Interviewer: The target is the DUF2059 domain-containing protein from Synechococcus sp. RS9916.

Target sequence: MRFAALMIGMGVALSPLMQLPVVAQDARDTLVRQIVEAQQLPIAWSESLAKSAEANTQMAKGLLDQIAKQSGDTLPPTFQAAFDRFVAKISSGVTVEEMVDEWSRLYGAQLSINELREILSFYQSPAGIKSAKAARSALPEFQNWRNQQLEMRAADAFKEFLADIEAAR

Starting binder: SPTEEFVERILGMLSEALEKNKHNPMNLAIIEGAVAVVAAVIDDPELREELLRRAQEMFRTARREGRQQ

Computed backbone of the complex, before any changes:
Amino acid sequence: MRFAALMIGMGVALSPLMQLPVVAQDARDTLVRQIVEAQQLPIAWSESLAKSAEANTQMAKGLLDQIAKQSGDTLPPTFQAAFDRFVAKISSGVTVEEMVDEWSRLYGAQLSINELREILSFYQSPAGIKSAKAARSALPEFQNWRNQQLEMRAADAFKEFLADIEAAR
Amino acid sequence: SPTEEFVERILGMLSEALEKNKHNPMNLAIIEGAVAVVAAVIDDPELREELLRRAQEMFRTARREGRQQ
């Protein structure tokens, strides 16, 4: 009885080894989740997935229109419906929550709890909040710019290739 | 025949679409689904099988080239 009361009175230092994995993992998971939210990653990924799903829908519509034009007939509505269901299914294959979980696992594994606290402190600061908002806004515009550059450079490379072929003839 | 001309036009479109999209696995999947729709509307079983055979080889090549990047 006195021994148990002493343990309680000292804030019962249950073996640090016995509680460390659970406490450290909870603290790590909490810090990583807070960092991910402060970075606005779930919002940014949701917006990116919505944009990709719209792009998939537009591509699918364009392909069906081209097929119909080539056949001279309207495609059977049941085939169009099946294709639409297929496109929708592959567009929603990975959820934002699944992305958050895997990102948090990969990101958290690279950093100590102290490093995570420092990073969280930054993203909770005025500069960190502004940095996260800027990154969320810039990412889709940067991806559009990158895609345009790749398309233009492939076209230029093809022109050079054709010129090389002509010179080699 | 009109159906043979249709198959050749589809294969020409497929070649261009695959070259443009070979680095995008999602777009390759969408294009492959579109080819399945084309095959489904071809009544002639020999032409349907020829389309699918030629398209399958083109998809294999496009996926291989896309993974090398």
């Amino acid at each position: 009885m006195r021994f148990a009361a002493l343990m309680i009175g000292m804030g019962v230092a249950l073996s640090p080894l016995m509680q460390l994995p659970v406490v450290a993992q909870d603290a790590r998971d909490t810090l990583v989740r807070q960092i991910v939210e402060a970075q606005q990653l779930p919002i940014a990924w949701s917006e990116s997935l919505a944009k990709s799903a719209e792009a998939n829908t537009q591509m699918a519509k364009g392909l069906l229109d081209q097929i119909a034009k080539q056949s001279g007939d309207t495609l059977p509505p049941t085939f169009q419906a099946a294709f639409d269901r297929f496109v929708a299914k592959i567009s929603s294959g990975v959820t934002v929550e699944e992305m958050v979980d895997e990102w948090s696992r990969l990101y958290g594994a690279q950093l100590s709890i102290n490093e995570l606290r420092e990073i969280l402190s930054f993203y909770q600061s005025p500069a960190g909040i502004k940095s996260a908002k800027a990154a969320r806004s810039a990412l889709p515009e940067f991806q559009n710019w990158r895609n345009q550059q790749l398309e233009m450079r492939a076209a230029d490379a093809f022109k050079e290739f054709l010129a090389d072929i002509e010179a080699a003839r | 025949s009109p159906t043979e001309e249709f198959v050749e036009r589809i294969l020409g479109m497929l070649s261009e679409a695959l070259e443009k999209n070979k680095h995008n696995p999602m777009n390759l999947a969408i294009i492959e689904g579109a080819v399945a729709v084309v095959a489904a509307v071809i009544d002639d079983p020999e032409l349907r099988e020829e389309l699918l055979r030629r398209a399958q080889e083109m998809f294999r090549t496009a996926r291989r080239e896309g993974r090398q990047q």

Designer: All structures and binding effects here are computed predictions, not laboratory measurements.

Interviewer: With binder edits Arg9 to Leu and Met13 to Leu, is binding tighter or looser?

Designer: Far looser, as predicted. In the incumbent, our best design so far, these first-helix residues meet target Gln70: Arg9 hydrogen-bonds to it, backbone included, while Met13 packs against it and Gln66. Leucine's side chain cannot hydrogen-bond, though either edit could explain why no reliable pose emerges.

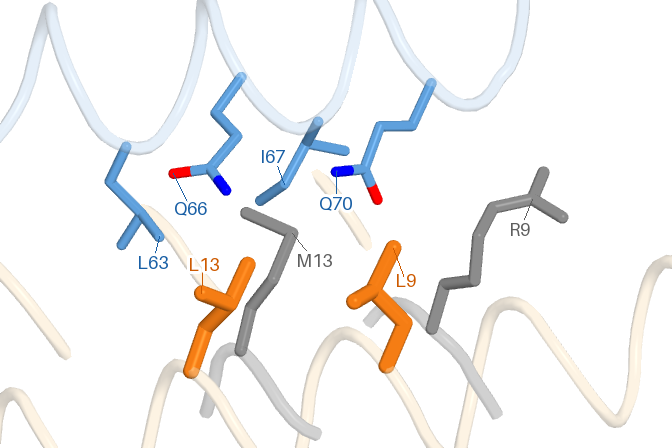
Arg9 to Leu and Met13 to Leu near target Gln66 and Gln70, with old side chains gray, new ones orange and target residues blue. Here and below, any dashes link polar atoms that lie close in one sampled model; the description keeps to bonds found in a majority of the models.

Interviewer: Do Met26 to Arg and Ile30 to Leu weaken the interaction?

Designer: Yes, greatly, and the predicted placement becomes uncertain. On the binder's second helix, Met26 rests on target Ile90, and Ile30 on Asn56, Met59 and Ala60. Added charge or altered branching could spoil that fit.

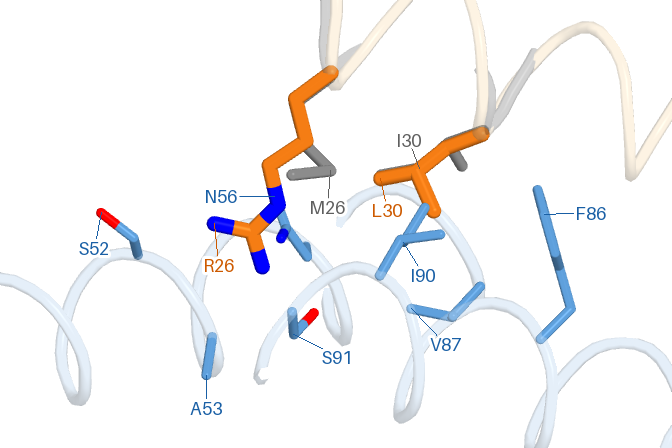
Met26 to Arg and Ile30 to Leu, overlaid on the earlier pose, near target Asn56 and Ile90.

Interviewer: Are Ile30 to Met and Ala34 to Gly likely to make it stickier?

Designer: No, likely much less sticky, with no dependable pose. Glycine removes the methyl that meets target Leu63 and Phe83 and may loosen the helix, but Ile30 changes too, so blame is unclear.

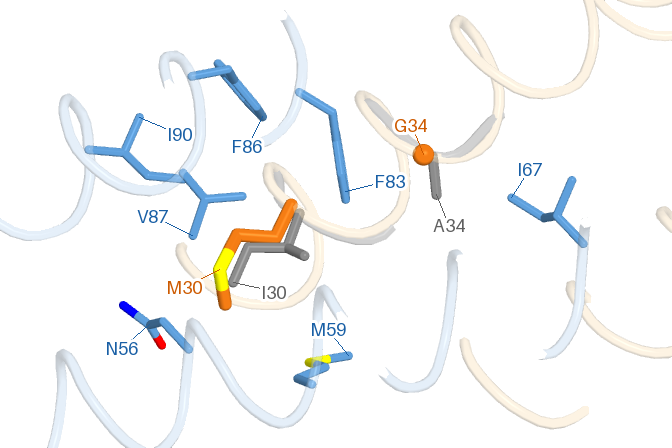
Ile30 to Met and Ala34 to Gly, overlaid on the earlier pose, near target Met59 and Phe83.

Interviewer: Is Ile30 to Thr alone predicted to bind better?

Designer: No, far worse, without a convincing complex. Threonine keeps the branching but is smaller and polar, so the patch around target Met59 and Ala60 seems to need isoleucine's greasy bulk.

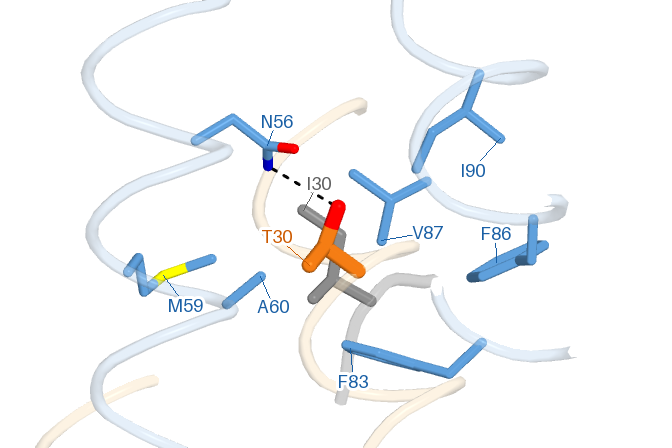
Ile30 to Thr near target Asn56, Met59 and Ala60.

Interviewer: Does Met13 to Asp weaken binding?

Designer: Yes, sharply, in the prediction, and the pose is doubtful. A short, charged side chain probably cannot replace methionine lying along target Gln66 and Gln70.

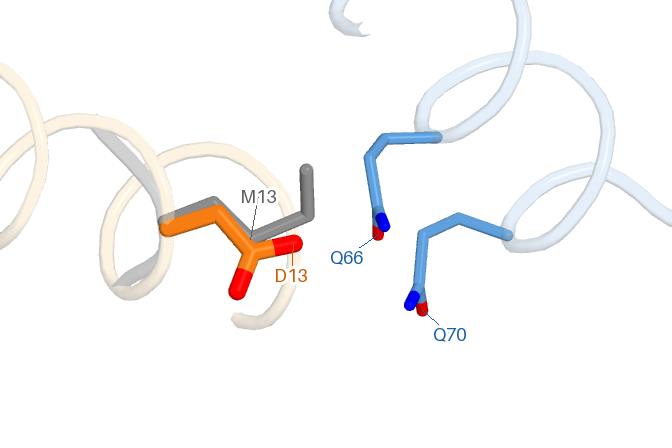
Met13 to Asp, overlaid on the earlier pose, near target Gln66 and Gln70.

Interviewer: Does Phe6 to Leu bind more tightly or more loosely?

Designer: More loosely, by the model. Leucine still touches target Gln70 and Ser71 from the first helix, but presumably covers them less well than the broad ring.

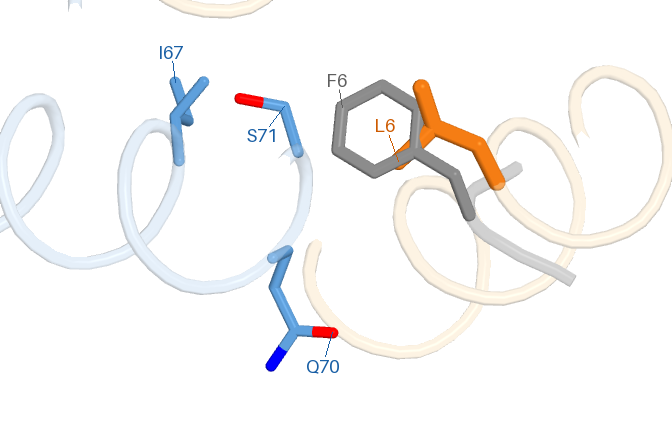
Phe6 to Leu near target Gln70 and Ser71.

Interviewer: Does Val37 to Thr weaken the interaction?

Designer: Yes, severely, leaving no trustworthy predicted pose. Val37, on the second helix, sits against target Leu75 and Phe83. Threonine is nearly the same shape, so the likely cost is a hydroxyl among nonpolar neighbours.

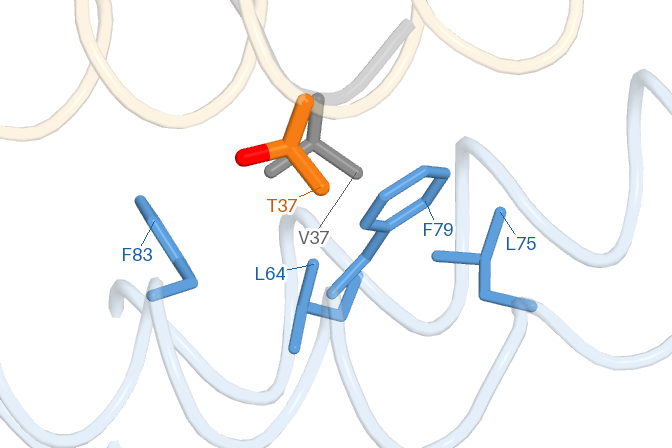
Val37 to Thr, overlaid on the earlier pose, near target Leu75 and Phe83.

Interviewer: Is the mutant with Phe6 to Met and Arg9 to Gln stickier?

Designer: No, likely less sticky. Met6 keeps target Gln70 and Ser71, but Gln9 merely leans on Gln70, without arginine's hydrogen bonds. Binder Ile10 and Met13 gain target Ile67 and Met26 gains Ser91, while Ile31 loses Met59. The extra packing apparently doesn't compensate.

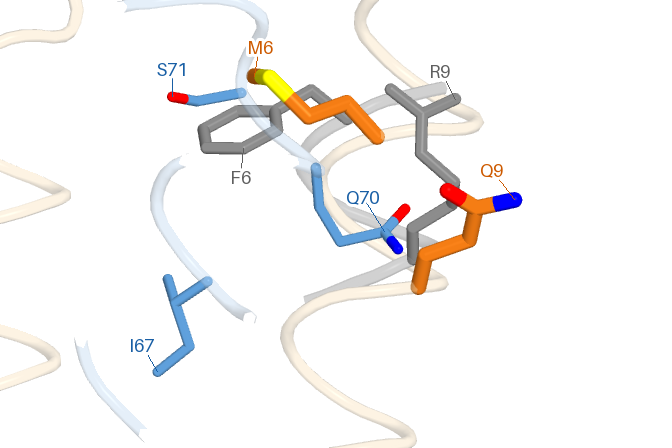
Phe6 to Met and Arg9 to Gln near target Ile67, Gln70 and Ser71.

Interviewer: Is Phe6 to Leu with Arg9 to Glu predicted better?

Designer: No, far worse, with no settled placement. Leu6 alone costs less, so glutamate seems to add harm, perhaps because it cannot donate hydrogen bonds to target Gln70.

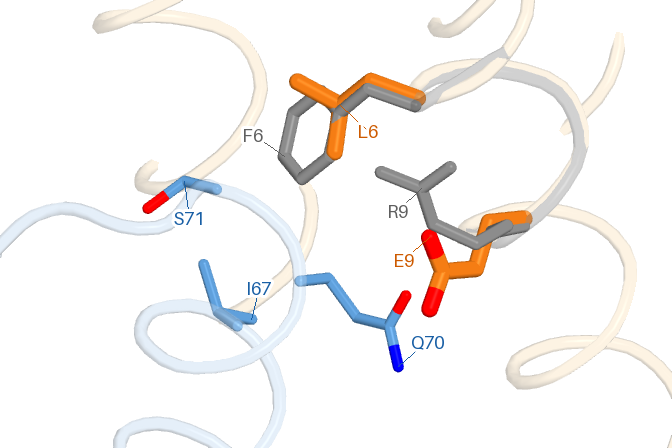
Phe6 to Leu and Arg9 to Glu, overlaid on the earlier pose, near target Gln70 and Ser71.

Interviewer: Does Asn21 to Tyr weaken binding?

Designer: No, predicted binding looks unaffected. Asn21, on the first helix, only grazes target Met59, whereas tyrosine packs against it. Binder Ile10 and Met13 gain target Ile67 and Ile30 gains Val87, but Met13 loses Gln70. The incumbent stays.

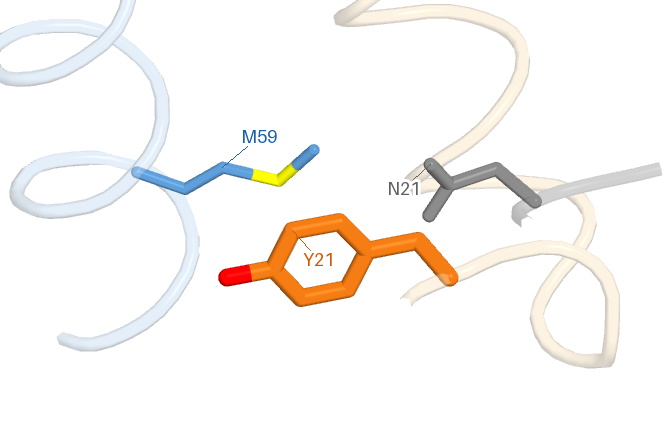
Asn21 to Tyr beside target Met59.

Interviewer: With Ala40 to Gln and Met58 to Gln, tighter or looser?

Designer: Much looser in the model, and the pose is unreliable. Ala40 meets target Phe79, where glutamine may be too large or polar. Met58, on the third helix, has no steady target contact, but changing it could disturb the binder's fold.

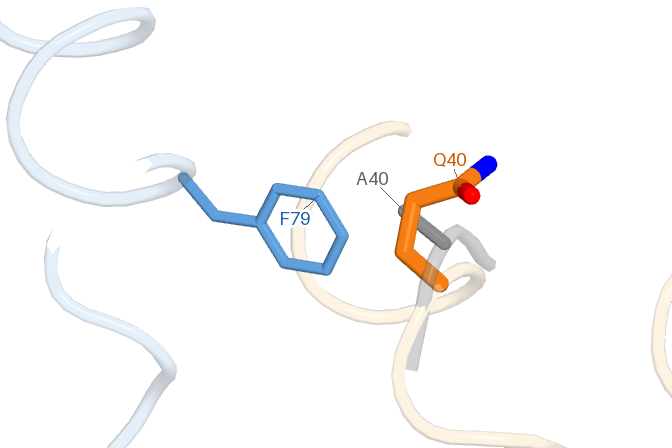
Ala40 to Gln, overlaid on the earlier pose, beside target Phe79.

Interviewer: Do Ala29 to Ser and Val37 to Ile weaken the interaction?

Designer: No, it is predicted to be essentially unchanged, so neither is kept. Binder residue 29 just brushes target Phe86 and Ile90 either way. Ile37 retains Leu75 and Phe83 and adds Phe79, suggesting room for another nonpolar carbon.

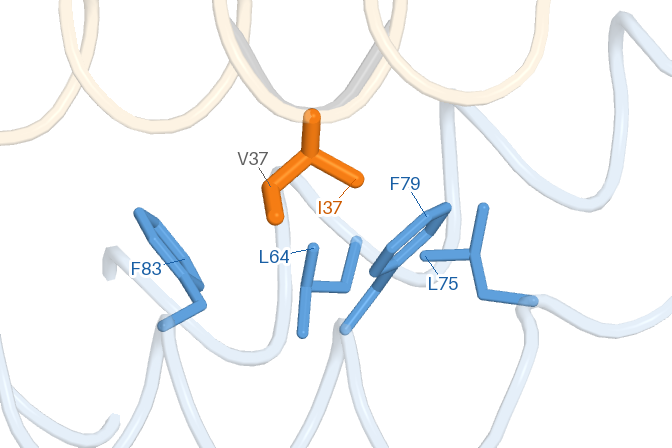
Val37 to Ile near target Leu75, Phe79 and Phe83.

Interviewer: Is Met13 to Ala likely to make it stickier?

Designer: No, likely far less sticky, with no credible pose. Alanine adds no charge, so simply losing reach toward target Gln66 and Gln70 appears costly.

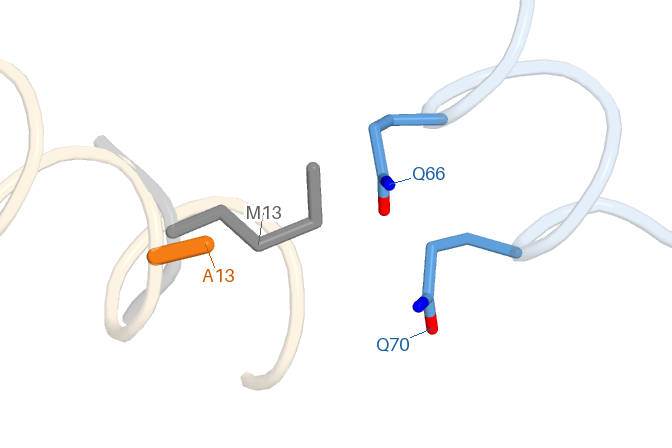
Met13 to Ala, overlaid on the earlier pose, near target Gln66 and Gln70.

Interviewer: Is Met13 to Tyr predicted better?

Designer: No, worse, though less so than alanine or aspartate. Tyrosine keeps target Gln66 and trades Gln70 for Leu63. Length seems useful here, and a flexible chain may fit better than a ring.

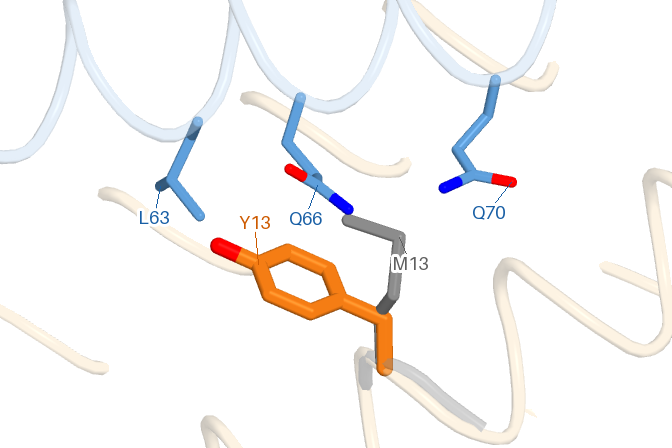
Met13 to Tyr near target Leu63, Gln66 and Gln70.

Interviewer: Do Leu18 to Ala and Met26 to Gln weaken binding?

Designer: No, they are predicted to strengthen it, and this mutant becomes the incumbent. Where Met26 only packed on target Ile90, Gln26 hydrogen-bonds to its backbone and to Asn56. Binder Ile10, Ile30 and Val37 gain target Ile67, Val87 and Leu64 respectively, while Met13 loses Gln70. Binder residue 18 makes no steady target contact either way. The new bonds are a plausible cause, but neither edit is tested alone.

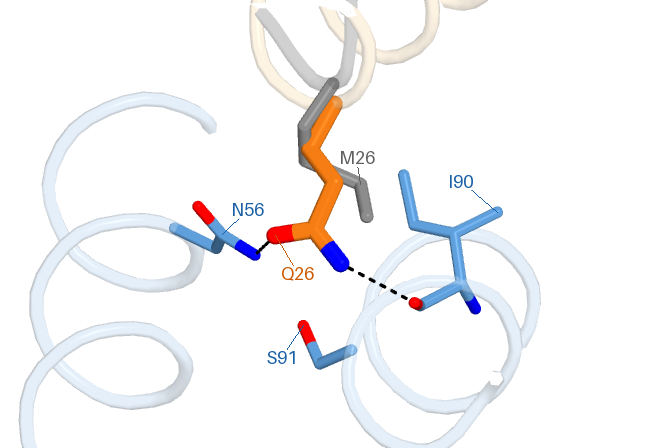
Met26 to Gln near target Asn56, Ile90 and Ser91.

Interviewer: On that incumbent, do Phe6 to Tyr and Gln26 to His tighten or loosen binding?

Designer: They loosen it greatly, as modelled. Tyr6 still meets target Gln70 and Ser71. His26 packs on Ile90 and keeps the backbone bond, but loses the bond to Asn56. That loss may matter, as may tyrosine's added hydroxyl.

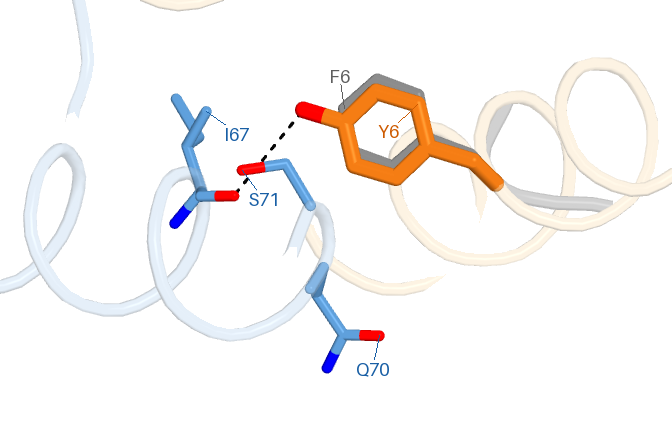
Phe6 to Tyr near target Gln70 and Ser71.

Interviewer: Does Asn27 to Arg weaken the interaction?

Designer: No, the predicted interaction tightens, so Arg27 joins the incumbent. Both side chains pack on target Met59 from the second helix. Binder Ile30 picks up Met59, while Val41 loses target Pro76. Arginine's long stem may cover methionine better, though the contacts don't settle why.

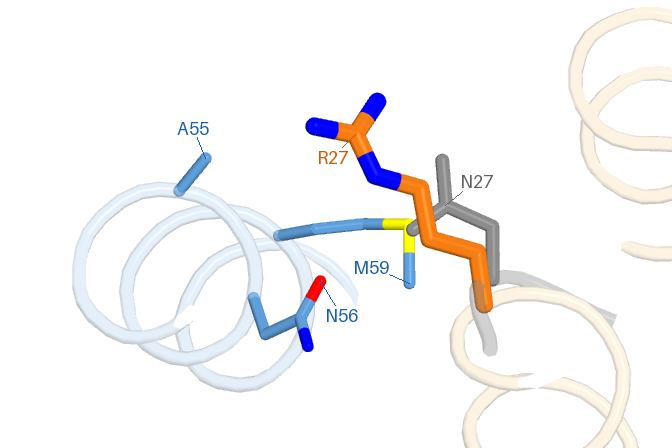
Asn27 to Arg near target Ala55, Asn56 and Met59.

Interviewer: Are Leu14 to Arg and Gln26 to Tyr likely to make it stickier?

Designer: No, likely far less sticky, and the placement is uncertain. Tyrosine gives up the amide that links target Asn56 and Ile90. Leu14, on the first helix, scarcely reaches target Leu63, but a charge there could upset the binder's own packing.

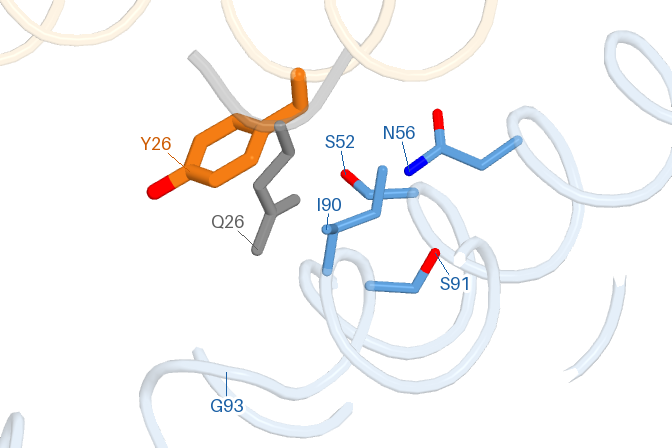
Gln26 to Tyr near target Asn56, Ile90 and Ser91.

Interviewer: Is Phe6 to Tyr with Ala34 to Asp predicted better?

Designer: No, far worse, with no believable pose. Aspartate would put a charge against target Leu63 and Phe83, a likely penalty, although Tyr6, beside Gln70 and Ser71, may contribute.

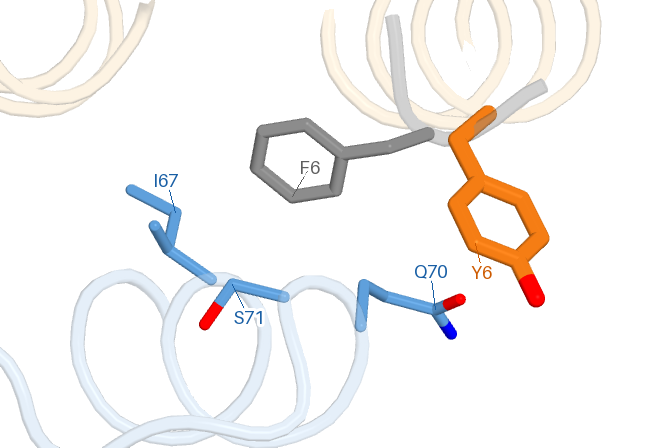
Phe6 to Tyr, overlaid on the earlier pose, near target Gln70 and Ser71.

Interviewer: Which design comes out best overall?

Designer: The one carrying Leu18 to Ala, Met26 to Gln and Asn27 to Arg. It is predicted to bind far better than the start, with a confidently modelled interface.

Final binder: SPTEEFVERILGMLSEAAEKNKHNPQRLAIIEGAVAVVAAVIDDPELREELLRRAQEMFRTARREGRQQ

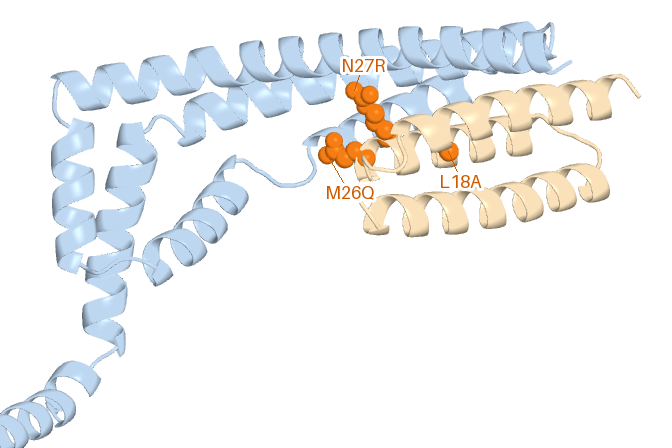
The whole final complex, target pale blue and binder pale orange, with side chains changed from the start as orange spheres.

Interviewer: What does this target want from a binder?

Designer: The predictions favor a nonpolar face on the binder's second helix: Ile30 against target Met59, Ala60 and Val87, little Ala34 against Leu63 and Phe83, and valine or isoleucine at 37 against Leu75 and Phe83. Binder Ile31 and Val38 meet target Met59 and Ile67, and Ala40 and Val41 meet Phe79. Early in that helix, they favor Gln26 bridging target Asn56 and the Ile90 backbone, and Arg27 on Met59.

On the first helix, they favor Phe6 on target Gln70 and Ser71, Arg9 hydrogen-bonding to Gln70, Ile10 on Ile67, and long, flexible Met13 on Gln66.

They argue against polar side chains at binder positions 30 and 37, short ones at 13, and leucine at 6. Less certainly, since those edits come paired, they disfavor replacing Arg9, Ala34 or Ala40, or putting a ring or a charge at 26.